Client: My target is a YbjN domain-containing protein: MKFTSIIAGTALALALPVSAQAQTVTGANTDEILSVAQNYGEASLTKQSNGDPQITGKIGGIAYQVYFRNCTNNRNCEDLNFYLGFLDIKPSLEEINDWNFNKRFSRAYLDQDEDACVEMDLDLVQGVSTNYLDSQFSLWKMVVEQFSDHVGYDS

The starting design is an 87-residue minibinder: NTFSSSGNRFIIRLASRDGNRLKIFFKVEGDKVTATAEVPEGIKLTEEDAESLAKMLEIVINDYSEELKEEARKAFEEVIKEIKENQ

A model of the two together, with the target as the first chain:
Amino acid sequence: MKFTSIIAGTALALALPVSAQAQTVTGANTDEILSVAQNYGEASLTKQSNGDPQITGKIGGIAYQVYFRNCTNNRNCEDLNFYLGFLDIKPSLEEINDWNFNKRFSRAYLDQDEDACVEMDLDLVQGVSTNYLDSQFSLWKMVVEQFSDHVGYDS
Amino acid sequence: NTFSSSGNRFIIRLASRDGNRLKIFFKVEGDKVTATAEVPEGIKLTEEDAESLAKMLEIVINDYSEELKEEARKAFEEVIKEIKENQ
Repeated sequence: MKFTSIIAGTALALALPVSAQAQTVTGANTDEILSVAQNYGEASLTKQSNGDPQITGKIGGIAYQVYFRNCTNNRNCEDLNFYLGFLDIKPSLEEINDWNFNKRFSRAYLDQDEDACVEMDLDLVQGVSTNYLDSQFSLWKMVVEQFSDHVGYDS
Repeated sequence: NTFSSSGNRFIIRLASRDGNRLKIFFKVEGDKVTATAEVPEGIKLTEEDAESLAKMLEIVINDYSEELKEEARKAFEEVIKEIKENQ
């Protein structure tokens, strides 16, 4: 009786999973970037007035934007600019400086209407893993939540 | 483009890396929505721009009641029409 069981484990080399990090995301991958944004709330692909891509999303009921920047023919963009601004929330320059002095990974300012704004930038020129992109959206979520608390946004 | 609520107001901006080109202010009072626009001199609103702003509005209002969503859409359409008539 021949027992040629493949169960002898010689096929276990096939058990090596495909790494999720094998996928590389650049600014050309707008659908993948949108898909990651959608893990954090409602989000859709929209456009800037110059035709470049933009994502409009929500995190915890707070609407934000992701601008695609440094594009060629409105495609193959090199970086992302995350943006959040509040209507009629006008902290002092001291409160804005307190944010910038104590918080990392973002920059806050008052716009020309003196409304509170915060931004984060992400370079994609060399490509990133999907996991890295997800970590950046997780970081942005933290920025959105902490900045809204800092300026006294009452949802 | 932004959503901010301090009570009953929010703003949608037509923007790019070249700065803000147009602002639409919304005011929600009970079951009513009104909107006004701030349009810089020389700015023309294209159909593509209007479509992009409408998609943004849908994200901003997605947690509104259906009645309030329809009021917001109506206010938006009225202000877009007014902008186009004056350009």

What is the site like?

Consultant: It is mostly strands, edged by loops. On the binder's first helix, M56 lies against target T46 and T56, and I59 covers target E42, A43, S44, T56 and G57. Binder E48 and D63 form salt bridges with target K47 and K58, while the binder's opening loop and first strand meet target L87 and D88. No experiment stands behind these structures or binding outcomes; all are predictions.

Client: In predicted binding, is S5M an improvement or a regression?

Consultant: Neither; it performs on par. This loop serine only grazes target Y153. Methionine rests on target I62 and adds a backbone hydrogen bond to target L87, but binder R21 leaves target S49, so the changes may cancel. The start remains the working design.

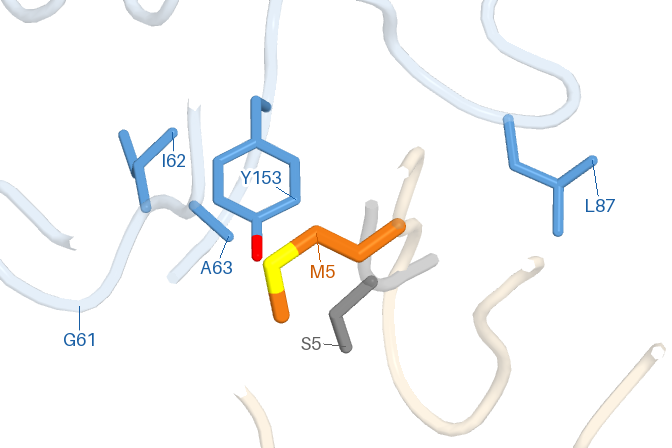
S5M near target I62, L87 and Y153, with the old binder laid onto the new pose, the old side chain gray, the new one orange and target residues blue. Dashes in these pictures mark polar contacts in a single prediction; the text follows the consensus of the predictions, so the two can differ.

Client: Say whether R17Q raises predicted binding.

Consultant: It doesn't; predicted binding is flat. The loop arginine only brushes target Q48 and R69, and glutamine only brushes target N50, so there seems little to lose in this pose. R17 stays.

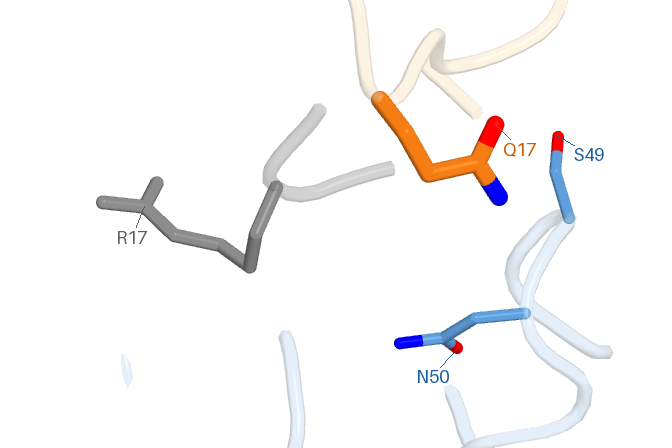
R17Q near target S49 and N50, with the old binder laid onto the new pose.

Client: Does modelled binding survive S4A+D18T intact?

Consultant: Yes, and it is predicted to improve greatly. Binder S4 touches target L87 and hydrogen-bonds to its backbone. Alanine instead sits against target F86 and bonds to L87 backbone to backbone. Binder loop position 18 has no lasting contact before or after. Elsewhere, binder R13 gains a hydrogen bond to target Y67 as binder N1 loses one, and binder R17 gains a salt bridge with target E119. Removing the hydroxyl may let the loop settle better, but neither edit is tested alone. This mutant becomes the working design.

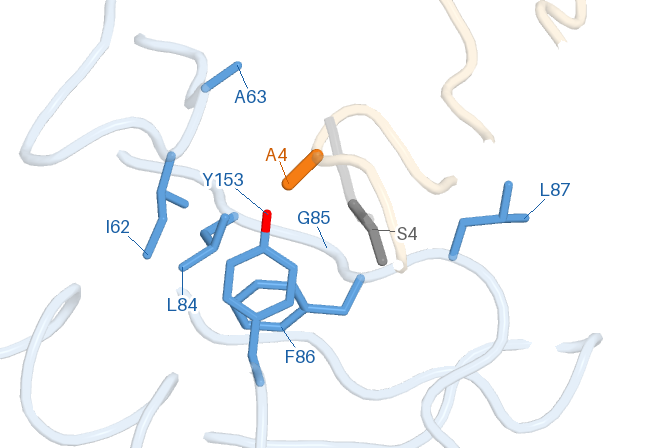
S4A beside target G85, F86 and L87.

Client: I'm thinking about F3Y. Worth it?

Consultant: Probably not; binding is predicted to fall sharply. Binder F3 lies on target A63 and Q65, whereas the mutant cannot be placed reliably. The added hydroxyl may be hard to accommodate in this particular design, but there are no new contacts to check that against.

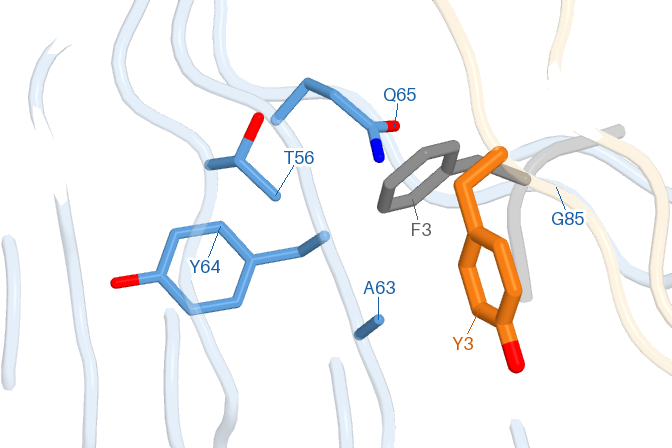
F3Y with target A63, Y64 and Q65.

Client: Is R17E an improvement or a regression over the working design?

Consultant: A predicted regression. Binder R17 now lies against target Y67 and R69, hydrogen-bonds to Q48 and N81, and pairs with E119, despite the target's positive R69 and R107 nearby. Glutamate merely skims target N50. The pose moves, breaking the hydrogen bonds from binder R13 to target Y67 and from binder A15 and S16 to target S49. Unlike in the starting pose, the long, positive side chain appears to have a job here.

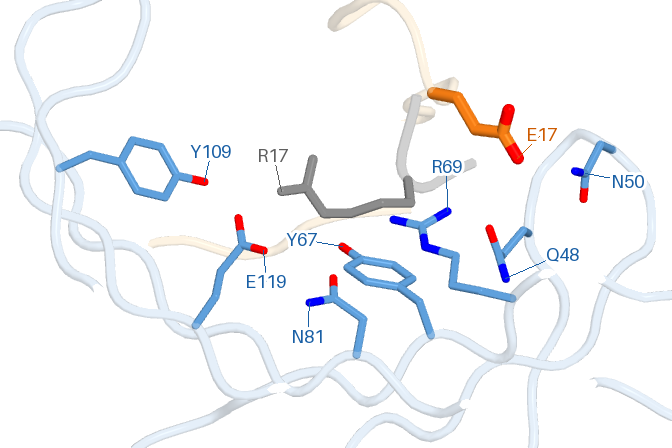
R17E with target N50, Y67, R69, N81 and E119.

Client: Does T2L+S5F raise predicted binding?

Consultant: It doesn't; it lowers it. Binder position 2 loses its faint contact with target Y83 and G85, and position 5 trades a backbone hydrogen bond to target Y153 for a glancing touch. The binder shifts, and its R13, A15 and S16 lose those same bonds. Neither larger hydrophobic residue seems to find a surface to bury against, though the blame can't be divided.

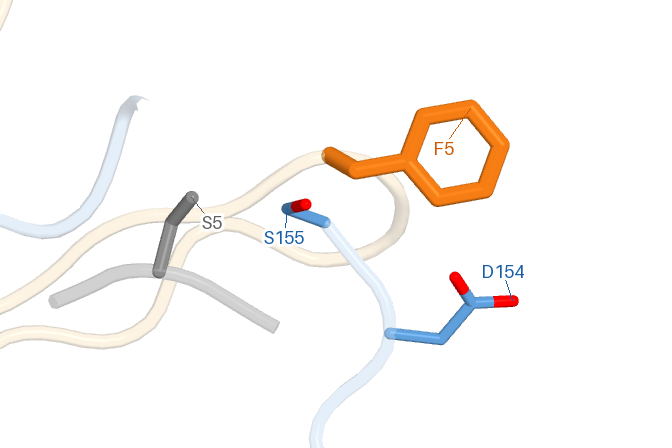
S5F near target D154 and S155, with the old binder laid onto the new pose.

Client: Is binding expected to survive S6K intact?

Consultant: No, it weakens greatly in the prediction. Binder S6 hardly meets the target, while lysine lies along target D88 and I89 and hydrogen-bonds to the D88 backbone. Binder N1 gains bonds too, but the links to target Y67 from binder R13, and to target S49 from binder A15 and S16, disappear. Those losses probably outweigh the gains.

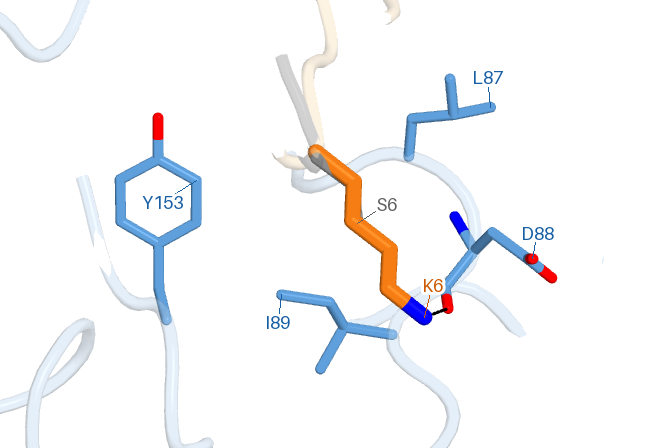
S6K with target L87, D88, I89 and Y153.

Client: Would L14M be worth making?

Consultant: Probably not; a large drop in binding is predicted. L14, on the binder's first strand, rests on target S49, which methionine scarcely reaches. The pose changes, and the binder's R13, A15 and S16 bonds go again. A flexible, unbranched side chain may brace this stretch less well.

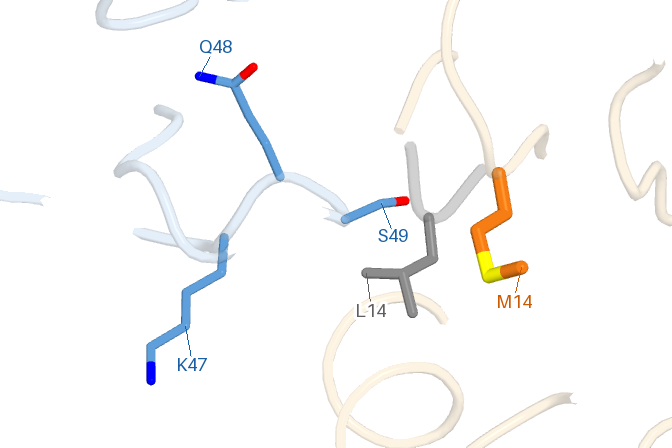
L14M beside target K47, Q48 and S49.

Client: Is the D63Y mutant a step forward or back?

Consultant: A long step back, by prediction. Binder D63 pairs with target K58 from a loop, and with tyrosine no dependable pose emerges. Losing the negative charge is a likely cause, and the ring's bulk may add to it.

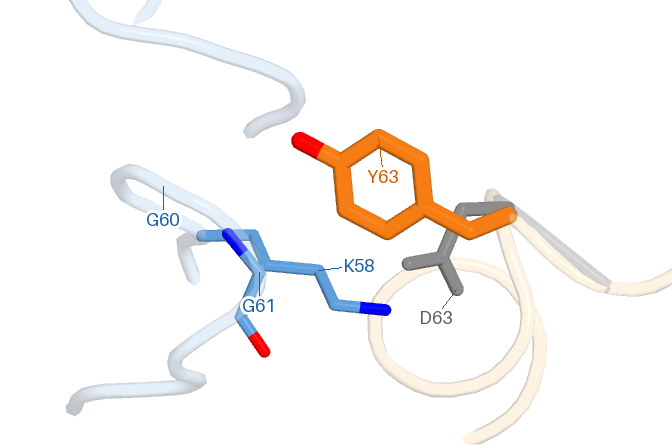
D63Y near target K58, G60 and G61, with the mutant laid onto the earlier design's pose.

Client: Tell me whether I59D raises computed binding.

Consultant: It doesn't; it lowers it drastically. Binder I59 spans the target's E42 to S44 stretch, T56 and G57, and its backbone bonds to target K58. The mutant has no trustworthy placement. Aspartate is shorter and costly to strip of water, so it probably cannot replace that nonpolar packing.

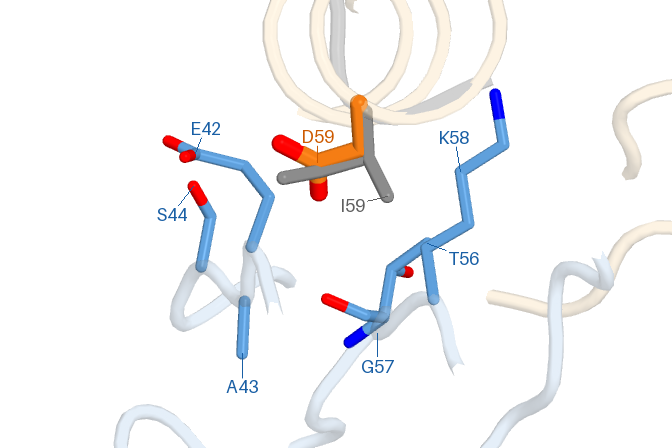
I59D near target A43, S44, T56 and K58, with the mutant laid onto the earlier design's pose.

Client: Does predicted binding hold up under M56Q?

Consultant: Yes, and it improves. Glutamine keeps this helix position's contacts with target T46 and T56 and adds a hydrogen bond to target Q65. Binder R21 also bonds to the backbone of target S49, while binder S16 leaves target N50. An amide with about methionine's reach plausibly suits this polar patch better. M56Q joins the working design.

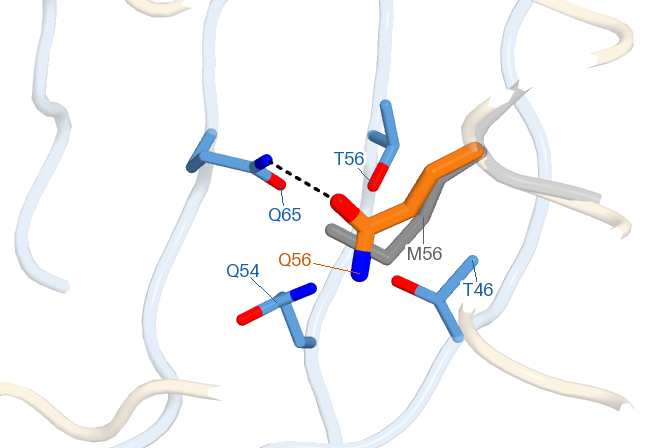
M56Q with target T46, Q54, T56 and Q65.

Client: What about F3Y on this working design? Worth it?

Consultant: Not for binding; no change is expected. Binder F3 rests on target A63, while tyrosine lightly touches target A63, G85, F86 and L87. The earlier penalty is absent, perhaps because binder Q56 steadies the interface, so an edit's effect can depend on its background. F3 stays.

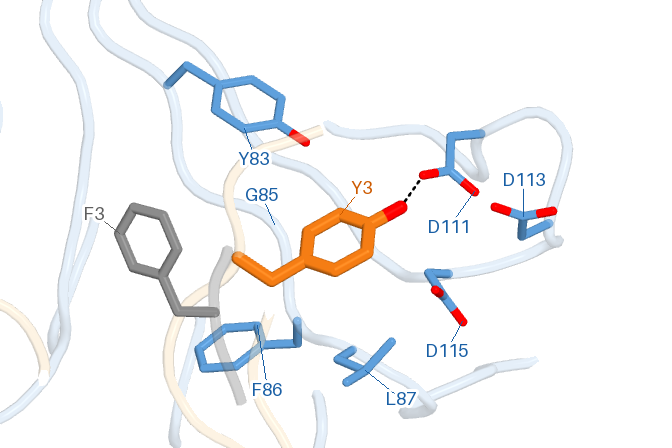
F3Y with target Y83, G85, F86 and L87.

Client: Is N1Q+F25I an improvement or a regression?

Consultant: Neither; it is predicted to be level. Binder N1 touches target F86, and F25, on the binder's second strand, grazes target L87. Neither replacement keeps a steady contact, which suggests these contacts contribute little here. The working design is unchanged.

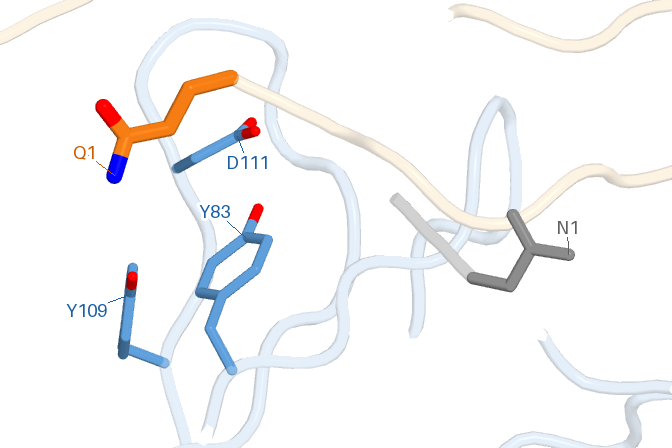
N1Q near target Y83, Y109 and D111, with the old binder laid onto the new pose.

Client: Say whether L14P+V60L raises modelled binding.

Consultant: It doesn't; it lowers it steeply, leaving no reliable pose. Beforehand, binder L14 meets target S49, and the backbone of helix residue V60 bonds to target K58. Proline lacks a backbone amide hydrogen and often disrupts strands, while leucine could crowd the helix end. Either or both may be responsible.

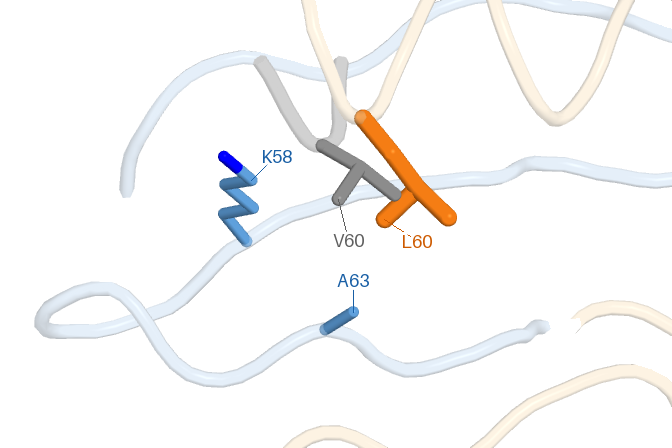
V60L with target K58 and A63.

Client: Does predicted binding come through I11Q intact?

Consultant: Yes, and it strengthens. I11, on the binder's first strand, lies against target L87, which glutamine only brushes. Binder F25 now settles on L87, and binder S16 gains a hydrogen bond to target S49 and contact with target N50. Glutamine's own contacts don't explain the gain, so it may be indirect. I11Q is carried into the working design.

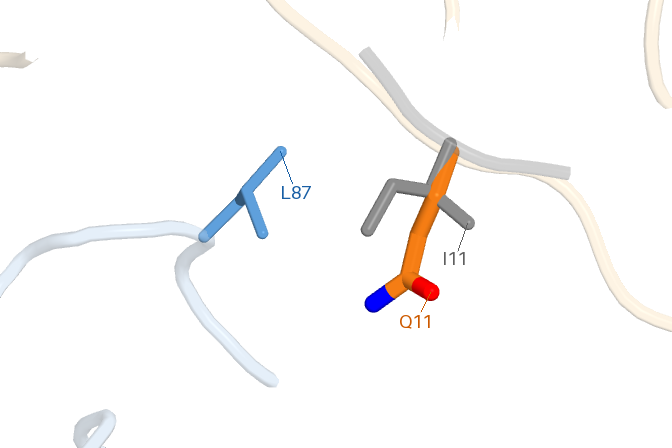
I11Q beside target L87.

Client: I'm considering L14F. Is it worthwhile?

Consultant: Not for binding, which is expected to stay about the same. Phenylalanine keeps the contact with target S49 and adds target Q48, while binder R13 loses a hydrogen bond to target Y83. Set beside L14M, this suggests that holding S49 matters more than size, although the backgrounds differ. L14 stays.

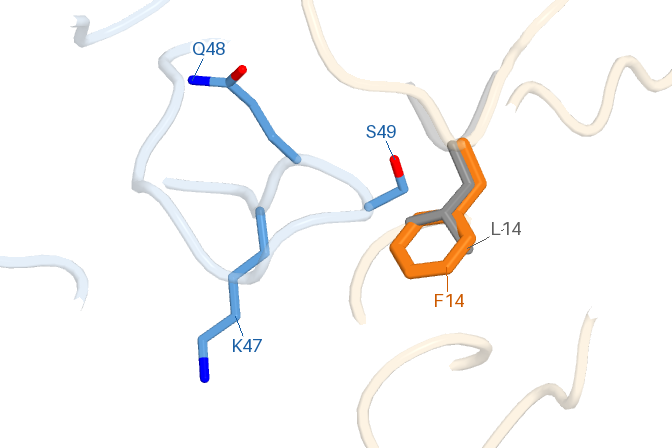
L14F beside target K47, Q48 and S49.

Client: Is Q56S an improvement or a regression over the working design?

Consultant: Neither; the prediction puts it on par. Serine gives up glutamine's packing and its bond to target Q65, but hydrogen-bonds to target T56. One polar contact can apparently stand in for another here. Binder Q56 stays.

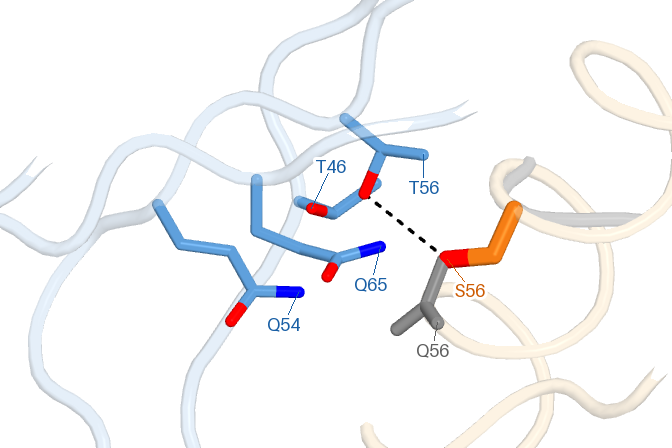
Q56S with target T46, Q54, T56 and Q65.

Client: Which design ranks best overall?

Consultant: The mutant carrying S4A+I11Q+D18T+M56Q. It is predicted to bind far better than the start, with a confidently modelled interface. Its sequence is: NTFASSGNRFQIRLASRTGNRLKIFFKVEGDKVTATAEVPEGIKLTEEDAESLAKQLEIVINDYSEELKEEARKAFEEVIKEIKENQ

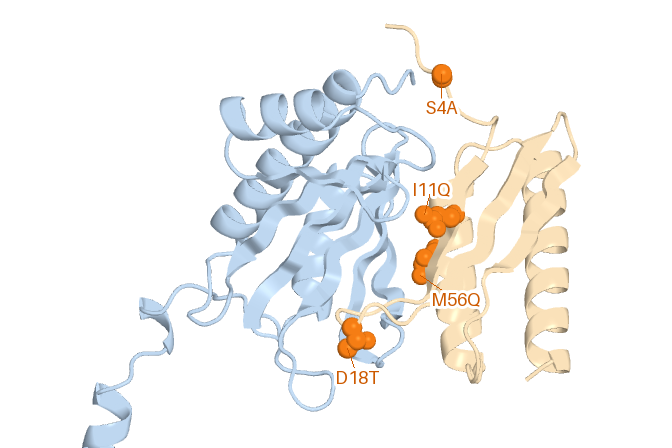
The whole final complex, with the target pale blue, the binder pale orange and side chains that differ from the start as orange spheres.

Client: So what does this target want from a binder?

Consultant: Along the binder's helix and the loop after it, the predictions favor a nonpolar I59 over the target strands, an acidic D63 facing target K58, and a hydrogen-bonding glutamine or serine at 56. Binder E48 and S52 also hold target K47, though no mutant tests them.

On the binder's first strand and following loop, they favor leucine or phenylalanine at 14 against target S49, with binder A15 and S16 bonded to that same serine. Arginines at binder 9, 13 and 17 meet target D88, Y83 and R69 respectively, though only 17 is tested. Glutamine is preferred to isoleucine at binder 11, and alanine at 4 with threonine at 18 is favored as a pair.

The predictions argue against acids at binder 17 or 59, tyrosine at 63, methionine at 14, lysine at 6, and the pairs T2L+S5F and L14P+V60L. Tyrosine at 3 is neutral at best. Be wary of any new local contact that comes at the cost of the backbone bonds to target S49.